# Designing a minibinder against CheX

The target is chemotaxis protein CheX from Nocardioides.

Target sequence: MTTTDAPADALGSTPAAVSVEDLQQIADDVWATFLDAGDVPPPGDDAGTDAETDPETDPGTDAVHSAIAVLGSWEGQVVVECSRTAAERMARQMLMVTDVTPADLDDTVGELVNVVGGNVKSLVPAPSSLGLPVTEAGRWVAGGAAPVCSVHLDWAGHPVTVSVWSAA

Starting binder: MRISLLELFKQFRQLAFEYLQENDDFDFEAFLDYIIKELKKYVDDDDREDYEKFYKAISKLFLSAFDRFKKFNGGDDEKIFLLLFFN

In silico complex, binder last:
């Protein structure tokens, strides 16, 4: 059964630009490169409630996301999403600061999504380029963009989501 | 004292861009030697081993992306890909 709006090449040419396996490897490699836990100060001072409270859960959690556009022969976005607490801890480690300003947080998550985006460019048809990262509070809202794939990683007990979306 | 990883990465990015502007072809070992040599100008001996590990890890991340680009696109426009990887 075919639909009238699904031409044959659309059926054969709408594959995901980026596989889950590739995106997972990219995300794991990026976080391992920039956020090696080996030199991280113990979370005990930062986590007044560190013990096994993991409700990712998170009563009072604020989400943060950073998105970067991929432009050219393939168009879409790469998005990194985590809690504000996770973003602040990542910024403390990457910037070696104790008091994270909003600019510090933006720099940290923006650079991470930029590096992920650079790696995703290796998996889409050339030519392609990256826009600038845009980091905002709140959860990512796709706004019509179609999901391609999404992966999850755990950094120091914090969930981080990395996802790829095709332009609508 | 100690340079943050984000600042080290910004320095890596600038050095990679300069290397690519001055070289018409890409040789990973020459690139890595260049990057490590430049790193030694900016870091104390006490931190050097850790910062070299970071630069090697970034360089491998970069090489993996480049290798995927070559395989996926079937072509070899390496200088343009490398310049665009950091932009």
């Amino acid at each position: 059964m075919t639909t009238t709006d699904a031409p044959a090449d659309a059926l054969g040419s709408t594959p995901a630009a980026v596989s889950v396996e590739d995106l997972q490897q990219i995300a794991d490699d990026v976080w391992a490169t920039f956020l090696d836990a080996g030199d991280v100060p113990p979370p005990g001072d930062d986590a007044g409630t560190d013990a096994e409270t993991d409700p990712e859960t998170d009563p009072g959690t604020d989400a943060v996301h950073s998105a970067i556009a991929v432009l050219g022969s393939w168009e879409g976005q790469v998005v990194v999403e985590c809690s504000r607490t996770a973003a602040e801890r990542m910024a403390r480690q990457m910037l070696m600061v104790t008091d994270v300003t909003p600019a510090d947080l933006d720099d940290t998550v923006g650079e991470l999504v930029n590096v992920v985006g650079g790696n995703v460019k290796s998996l889409v048809p050339a030519p392609s380029s990256l826009g600038l990262p845009v980091t905002e509070a709140g959860r990512w809202v796709a706004g019509g963009a179609a999901p391609v794939c999404s992966v999850h990683l755990d950094w120091a007990g914090h969930p981080v989501t990395v996802s790829v979306w095709s332009a609508a | 004292m100690r340079i943050s990883l984000l600042e080290l990465f910004k320095q890596f990015r600038q050095l990679a861009f300069e290397y690519l502007q001055e070289n018409d072809d890409f040789d990973f070992e020459a690139f890595l030697d260049y990057i490590i040599k430049e790193l030694k100008k900016y870091v104390d001996d006490d931190d050097r081993e850790d910062y070299e590990k970071f630069y090697k890890a970034i360089s491998k991340l970069f090489l993996s992306a480049f290798d995927r680009f070559k395989k996926f696109n079937g072509g070899d426009d390496e200088k343009i890909f490398l310049l665009l990887f950091f932009n």

Every structure and binding outcome here comes from prediction, not measurement.

## Helix 3 and its neighbours

What does I3E/S4E/F54L do to the starting binder? I3 grazes target M96, S4 meets target L95, and F54 covers target T33 and F34.

The design scores far below the start and cannot be placed reliably. Leucine may fill the ring's space poorly, or the glutamates may repel this acidic target.

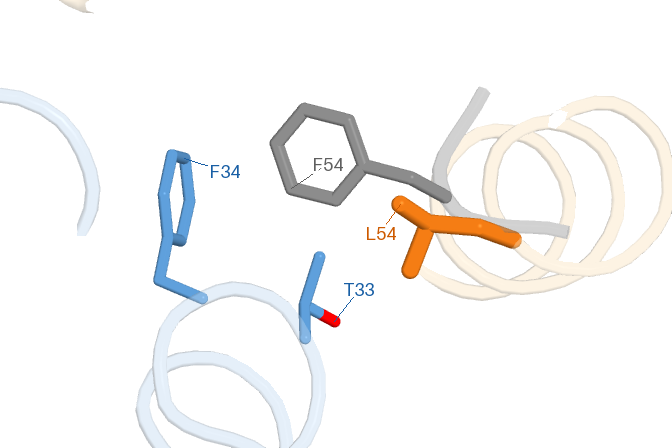
F54L is overlaid on the earlier pose, with the old side chain gray, the new one orange, and target T33 and F34 blue. Dashes in these pictures mark polar contacts in a single prediction; the text goes by what most predictions agree on, which may be fewer bonds.

How does D50E/R68F/F81Y fare? Binder D50 has no lasting partner, and F81 touches target S122. R68 lies against target I26 and L123 and hydrogen-bonds to N119 and S122.

The combination is predicted to be very damaging. F68 reaches target D22, I26 and L123 without those hydrogen bonds, a plausible cost, and Y81 loses its contact.

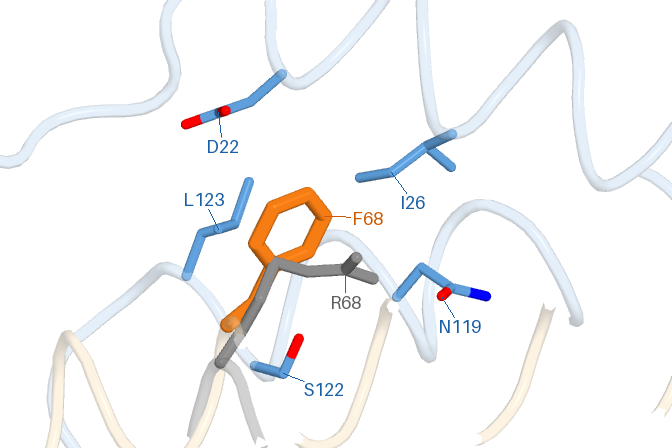
R68F is shown with target D22, I26, N119, S122 and L123.

What about S4N/F72K/L84A? Binder S4 meets target L95, F72 rests on target L123, V124 and P125, and the L84 backbone bonds to target K121.

This design scores above the start and becomes the current lead. K72 still touches target L123 and hydrogen-bonds to the backbones of A17 and L123, suggesting that an amine suits this site. N4 and A84 keep their partners, A84 adds target S122, and binder K53 gains a salt bridge to target D36. No single mutation can take the credit.

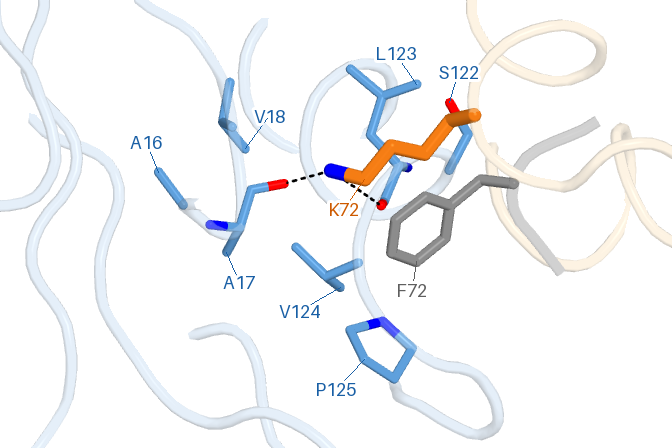
F72K is shown with target A16–V18 and S122–P125.

How does S64T/K72V/F81Y compare? Binder S64 skims target Q25 and D29, K72 bonds to the target backbone, and F81 meets target S122.

It scores below the current lead. T64 holds no contact, while V72 and Y81 only brush the target. Valine's side chain cannot replace lysine's hydrogen bonds, which probably contributes.

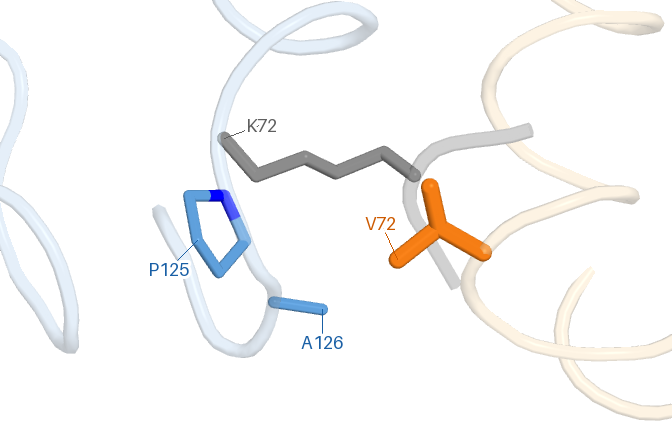
K72V appears near target P125 and A126, with the old binder overlaid on the new pose.

## Helices 1, 3 and 4 and the chain ends

What follows from F9P/F85M/N87Y? Binder F9 sits among target F34, E111 and V115, F85 covers target G118 and N119, and N87 grazes target K121, S129 and L130.

The design falls far below the current lead, although M85 adds target S122 and the Y87 backbone bonds to target K121. P9 loses target V115, and proline may also distort helix 1.

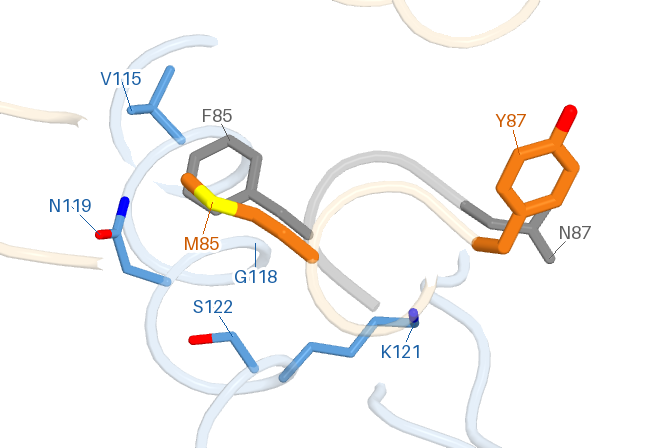
F85M/N87Y is shown with target V115, G118, N119, K121 and S122.

What happens with N4M/R68S/F81N? Binder N4 touches target L95, and F81 target S122. In the current lead, R68 lies along target D22, Q25 and I26, hydrogen-bonds to Q25 and N119, and forms a salt bridge with D29.

These mutations are predicted to be severely damaging, and no dependable binding arrangement emerges. Serine is probably too short to maintain arginine's network, and losing the F81 ring may add to the cost.

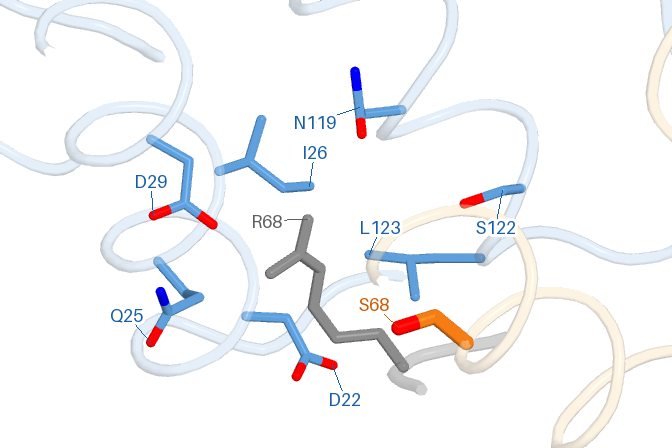
R68S is shown with target residues including Q25, I26, D29 and N119.

Where does L5N/F85Y/N87G land? Binder L5 touches target F34 and shares a backbone hydrogen bond with target M94. F85 covers target G118 and N119, while N87 makes only glancing contacts.

It scores below the current lead. N5 adds a hydrogen bond to the target F34 backbone and Y85 one to target N119, but binder F69 loses target S122. The new bonds may not repay the cost of removing polar groups from water.

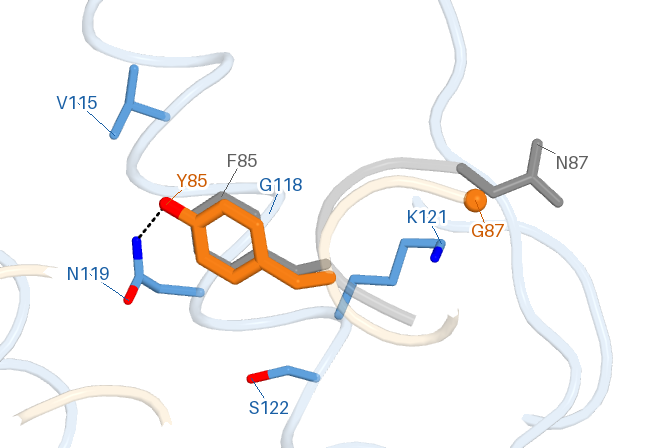
F85Y/N87G is shown with target V115, G118, N119, K121 and S122.

What is the effect of N4D/K10R/L83F? Binder N4 meets target L95, K10 skims target D107 and E111, and the L83 backbone bonds to target K121.

The set is predicted to be highly damaging. D4 only brushes target M94 and L95, and neither R10 nor F83 holds a contact. The bulkier ring may shift the binder backbone away from target K121.

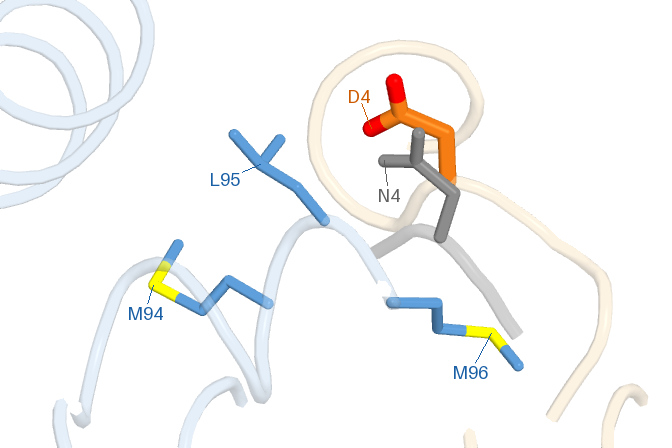
N4D is shown beside target M94, L95 and M96.

How does I3F/R68D/A84E perform? Binder I3 grazes target M94 and M96, R68 pairs with target D29 within its wider network, and A84 meets target K121 and S122.

It scores far below the current lead. F3 stays peripheral, D68 touches only target L123, and E84 loses target S122. A negative charge near target D22 and D29 is probably repelled.

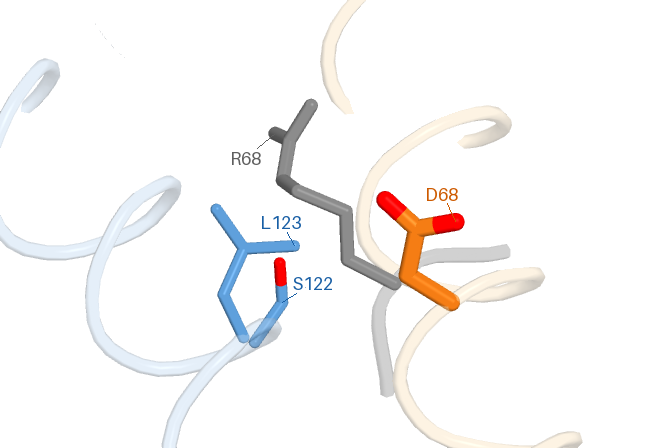
R68D appears near target S122 and L123, with the old binder overlaid on the new pose.

What comes of L6F/R13Q/I58F? Binder L6 nestles among target M94, L95, D107 and E111, R13 forms a salt bridge with target E111, and I58 touches target T33.

This combination is predicted to be very damaging. F58 still meets target T33, but F6 retains only target E111, Q13 loses the salt bridge, and binder L5 loses its bond to target M94. Both poor fit at position 6 and the missing charge could matter.

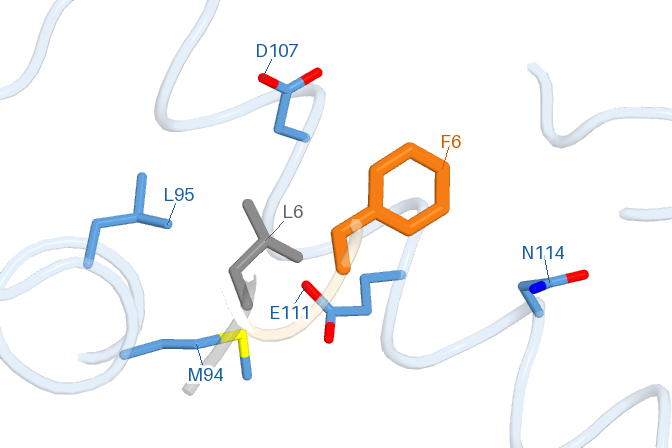
L6F is shown with target M94, L95, D107, E111 and N114.

And L5I/R68K/F85E? Binder L5 meets target F34 and M94, R68 bonds to target Q25, D29 and N119, and F85 covers target G118 and N119.

The result is far below the current lead. I5 preserves its contacts, but K68 touches only target L123 and E85 only target G118. Positive charge alone may not replace arginine's branched hydrogen-bonding group, though E85 could share the blame.

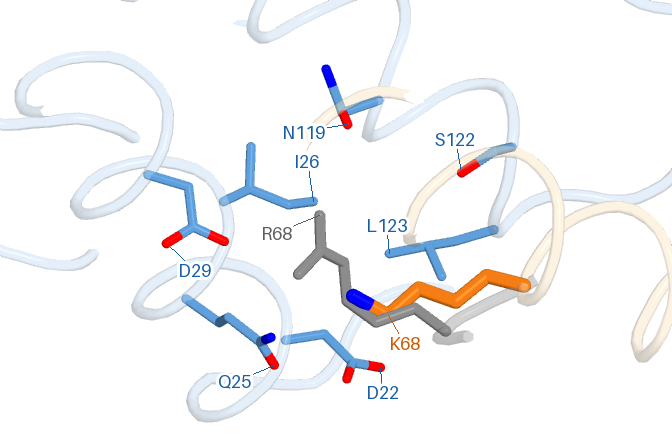
R68K is shown with target residues including Q25, D29, N119 and L123.

## Around target T33 and F34

What does F54V/L61R/F85G do? Binder F54 touches target F34, L61 rests on target D29, V30 and T33, and F85 covers target G118 and N119.

It scores far below the current lead, with no trustworthy placement. Removing two rings and putting a long charged side chain against target V30 probably disrupts hydrophobic packing.

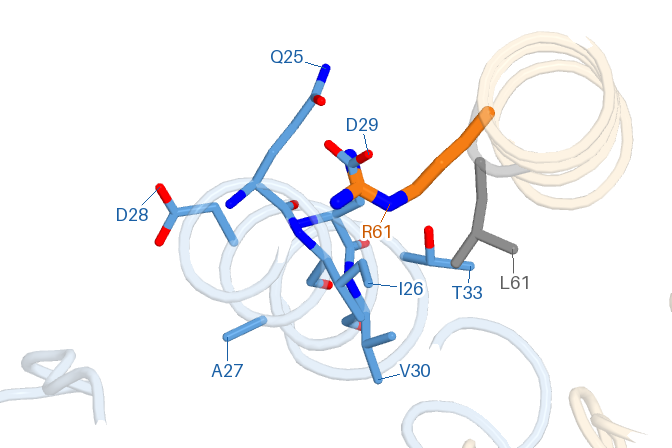
L61R is overlaid on the earlier pose, near target Q25–V30 and T33.

How does L5R/A57K/N73I fare? Binder L5 meets target F34 and M94, A57 touches target T33 and bonds to it through its backbone, and N73 skims target S122.

The design is predicted to be advantageous and becomes the current lead. R5 keeps the bond to target M94 and adds hydrogen bonds to target Q93 and the F34 backbone. K57 takes over the salt bridge to target D36 from binder K53, and I73 meets target L123. Long basic side chains plausibly suit this acidic region, though the hydrophobic I73 contact may also help.

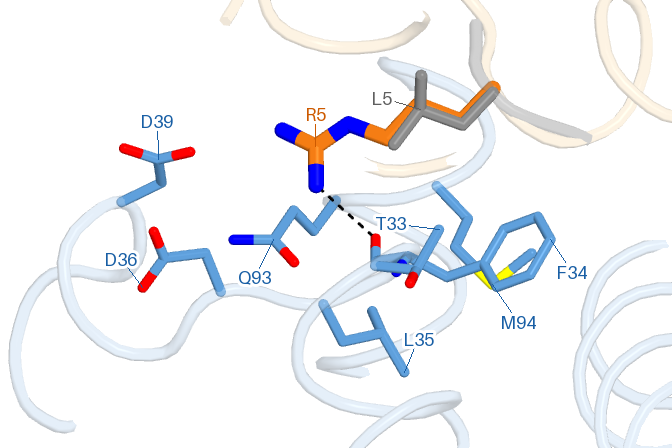
L5R is shown with target T33–D36, D39, Q93 and M94.

What about I3L/K57Q/F69P? Binder I3 grazes target M94 and M96, K57 engages target T33 and D36, and F69 rests on target S122.

These mutations are predicted to be strongly damaging. Q57 loses the salt bridge, P69 only brushes target S122, and binder R5 loses its bonds to target F34 and Q93. Beyond the lost charge, proline may bend helix 3.

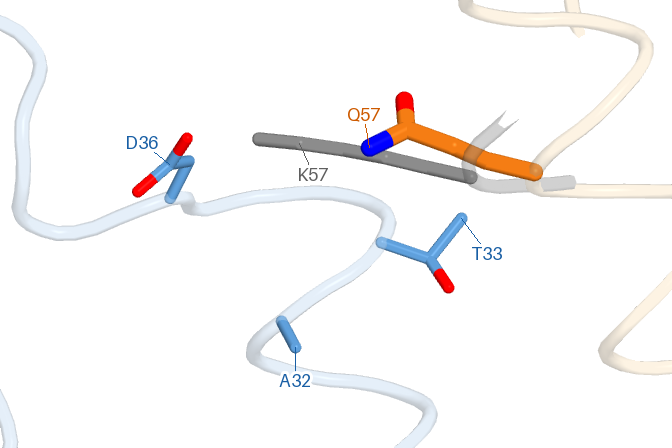
K57Q is shown with target A32, T33 and D36.

Where does R5K/F9V/S64F land? Binder R5 bonds to target F34, Q93 and M94, F9 sits among target F34, E111 and V115, and S64 skims target D29.

It scores far below the current lead. K5 loses target Q93, V9 retains only target F34, and F64 gains nothing. Valine is probably too small to span the ring's site.

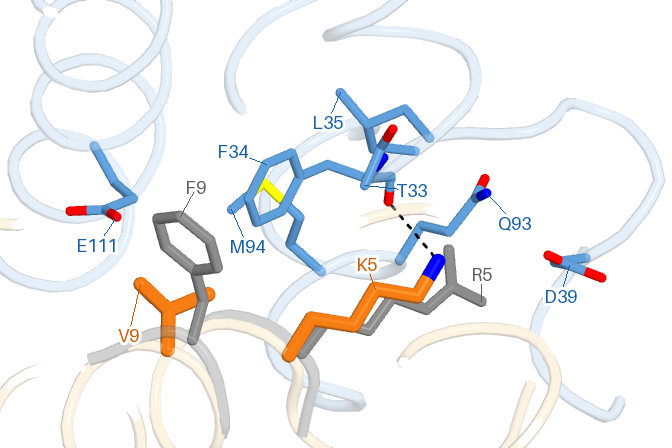
R5K/F9V is shown with target residues including F34, Q93, M94 and E111.

## The periphery and helix 3

What happens with Q14S/A30E/L32F? None of these binder residues has a lasting target contact.

The design scores above the current lead and replaces it. The new residues make no lasting contacts either, while binder L61 loses target T33 and F85 loses target S122. The contacts do not explain the gain.

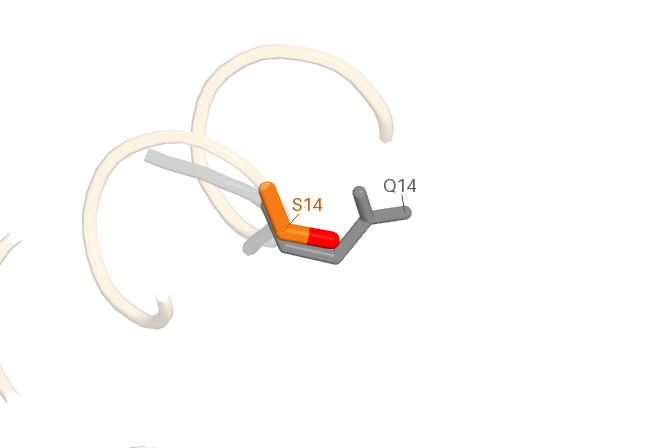
Q14S is shown with no target residue close enough to draw.

How does K10F/F54Y/R68S compare? Binder K10 skims target D107 and E111, F54 covers target T33 and F34, and R68 bonds to target Q25, D29 and N119.

The set is predicted to be damaging. S68 only grazes target L123, and Y54 loses target T33. F10 now rests on target E111 and binder S64 bonds to target D29, which may partly offset the loss of arginine's network.

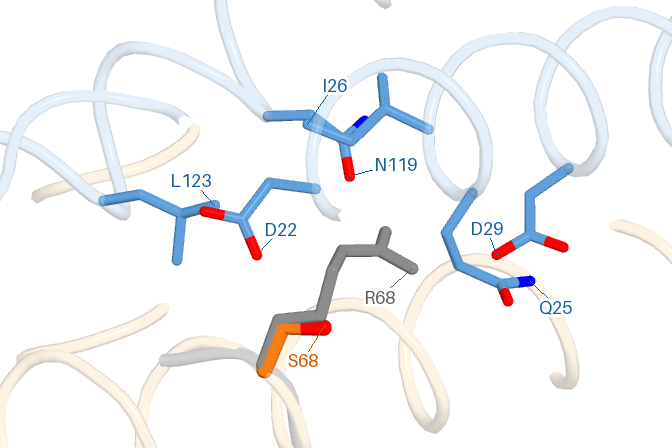
R68S is shown with target D22, Q25, I26, D29, N119 and L123.

## The whole interface

The best design carries S4N/L5R/Q14S/A30E/L32F/A57K/F72K/N73I/L84A and scores far above the start.

Final binder: MRINRLELFKQFRSLAFEYLQENDDFDFEEFFDYIIKELKKYVDDDDREDYEKFYKKISKLFLSAFDRFKKKIGGDDEKIFLLAFFN

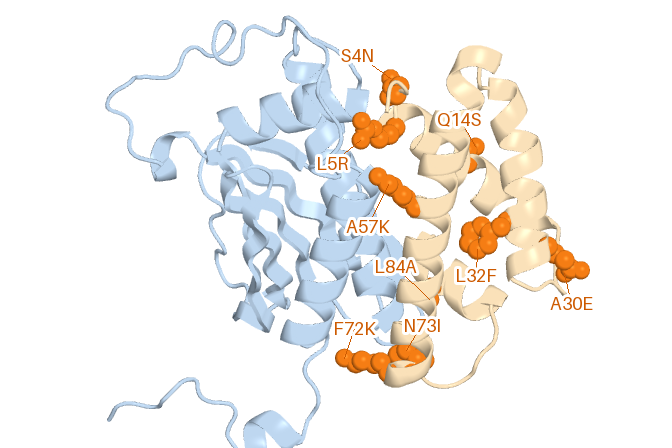
The final complex shows the target in pale blue, the binder in pale orange, and side chains that differ from the start as orange spheres.

Because mutations come in groups, preferences at single positions are inferences. The predictions favor a hydrophobic centre on the binder: L6 against target M94 and L95, L61 against target V30, aromatic F9 and F54 around target F34, and F69, F81 and F85 along target G118 to S122.

Around that centre, they favor long basic side chains. Binder R68 links target Q25, D29 and N119, and every design replacing it scores lower. Binder R5, R13 and K57 pair with target D39, E111 and D36, respectively, while K72 bonds to the target backbone at A16 and A17.

The predictions also favor preserving the binder's backbone bonds to target M94 and K121. They disfavor proline in the contacting helices, acidic replacements at the interface, and shrinking the central aromatic side chains.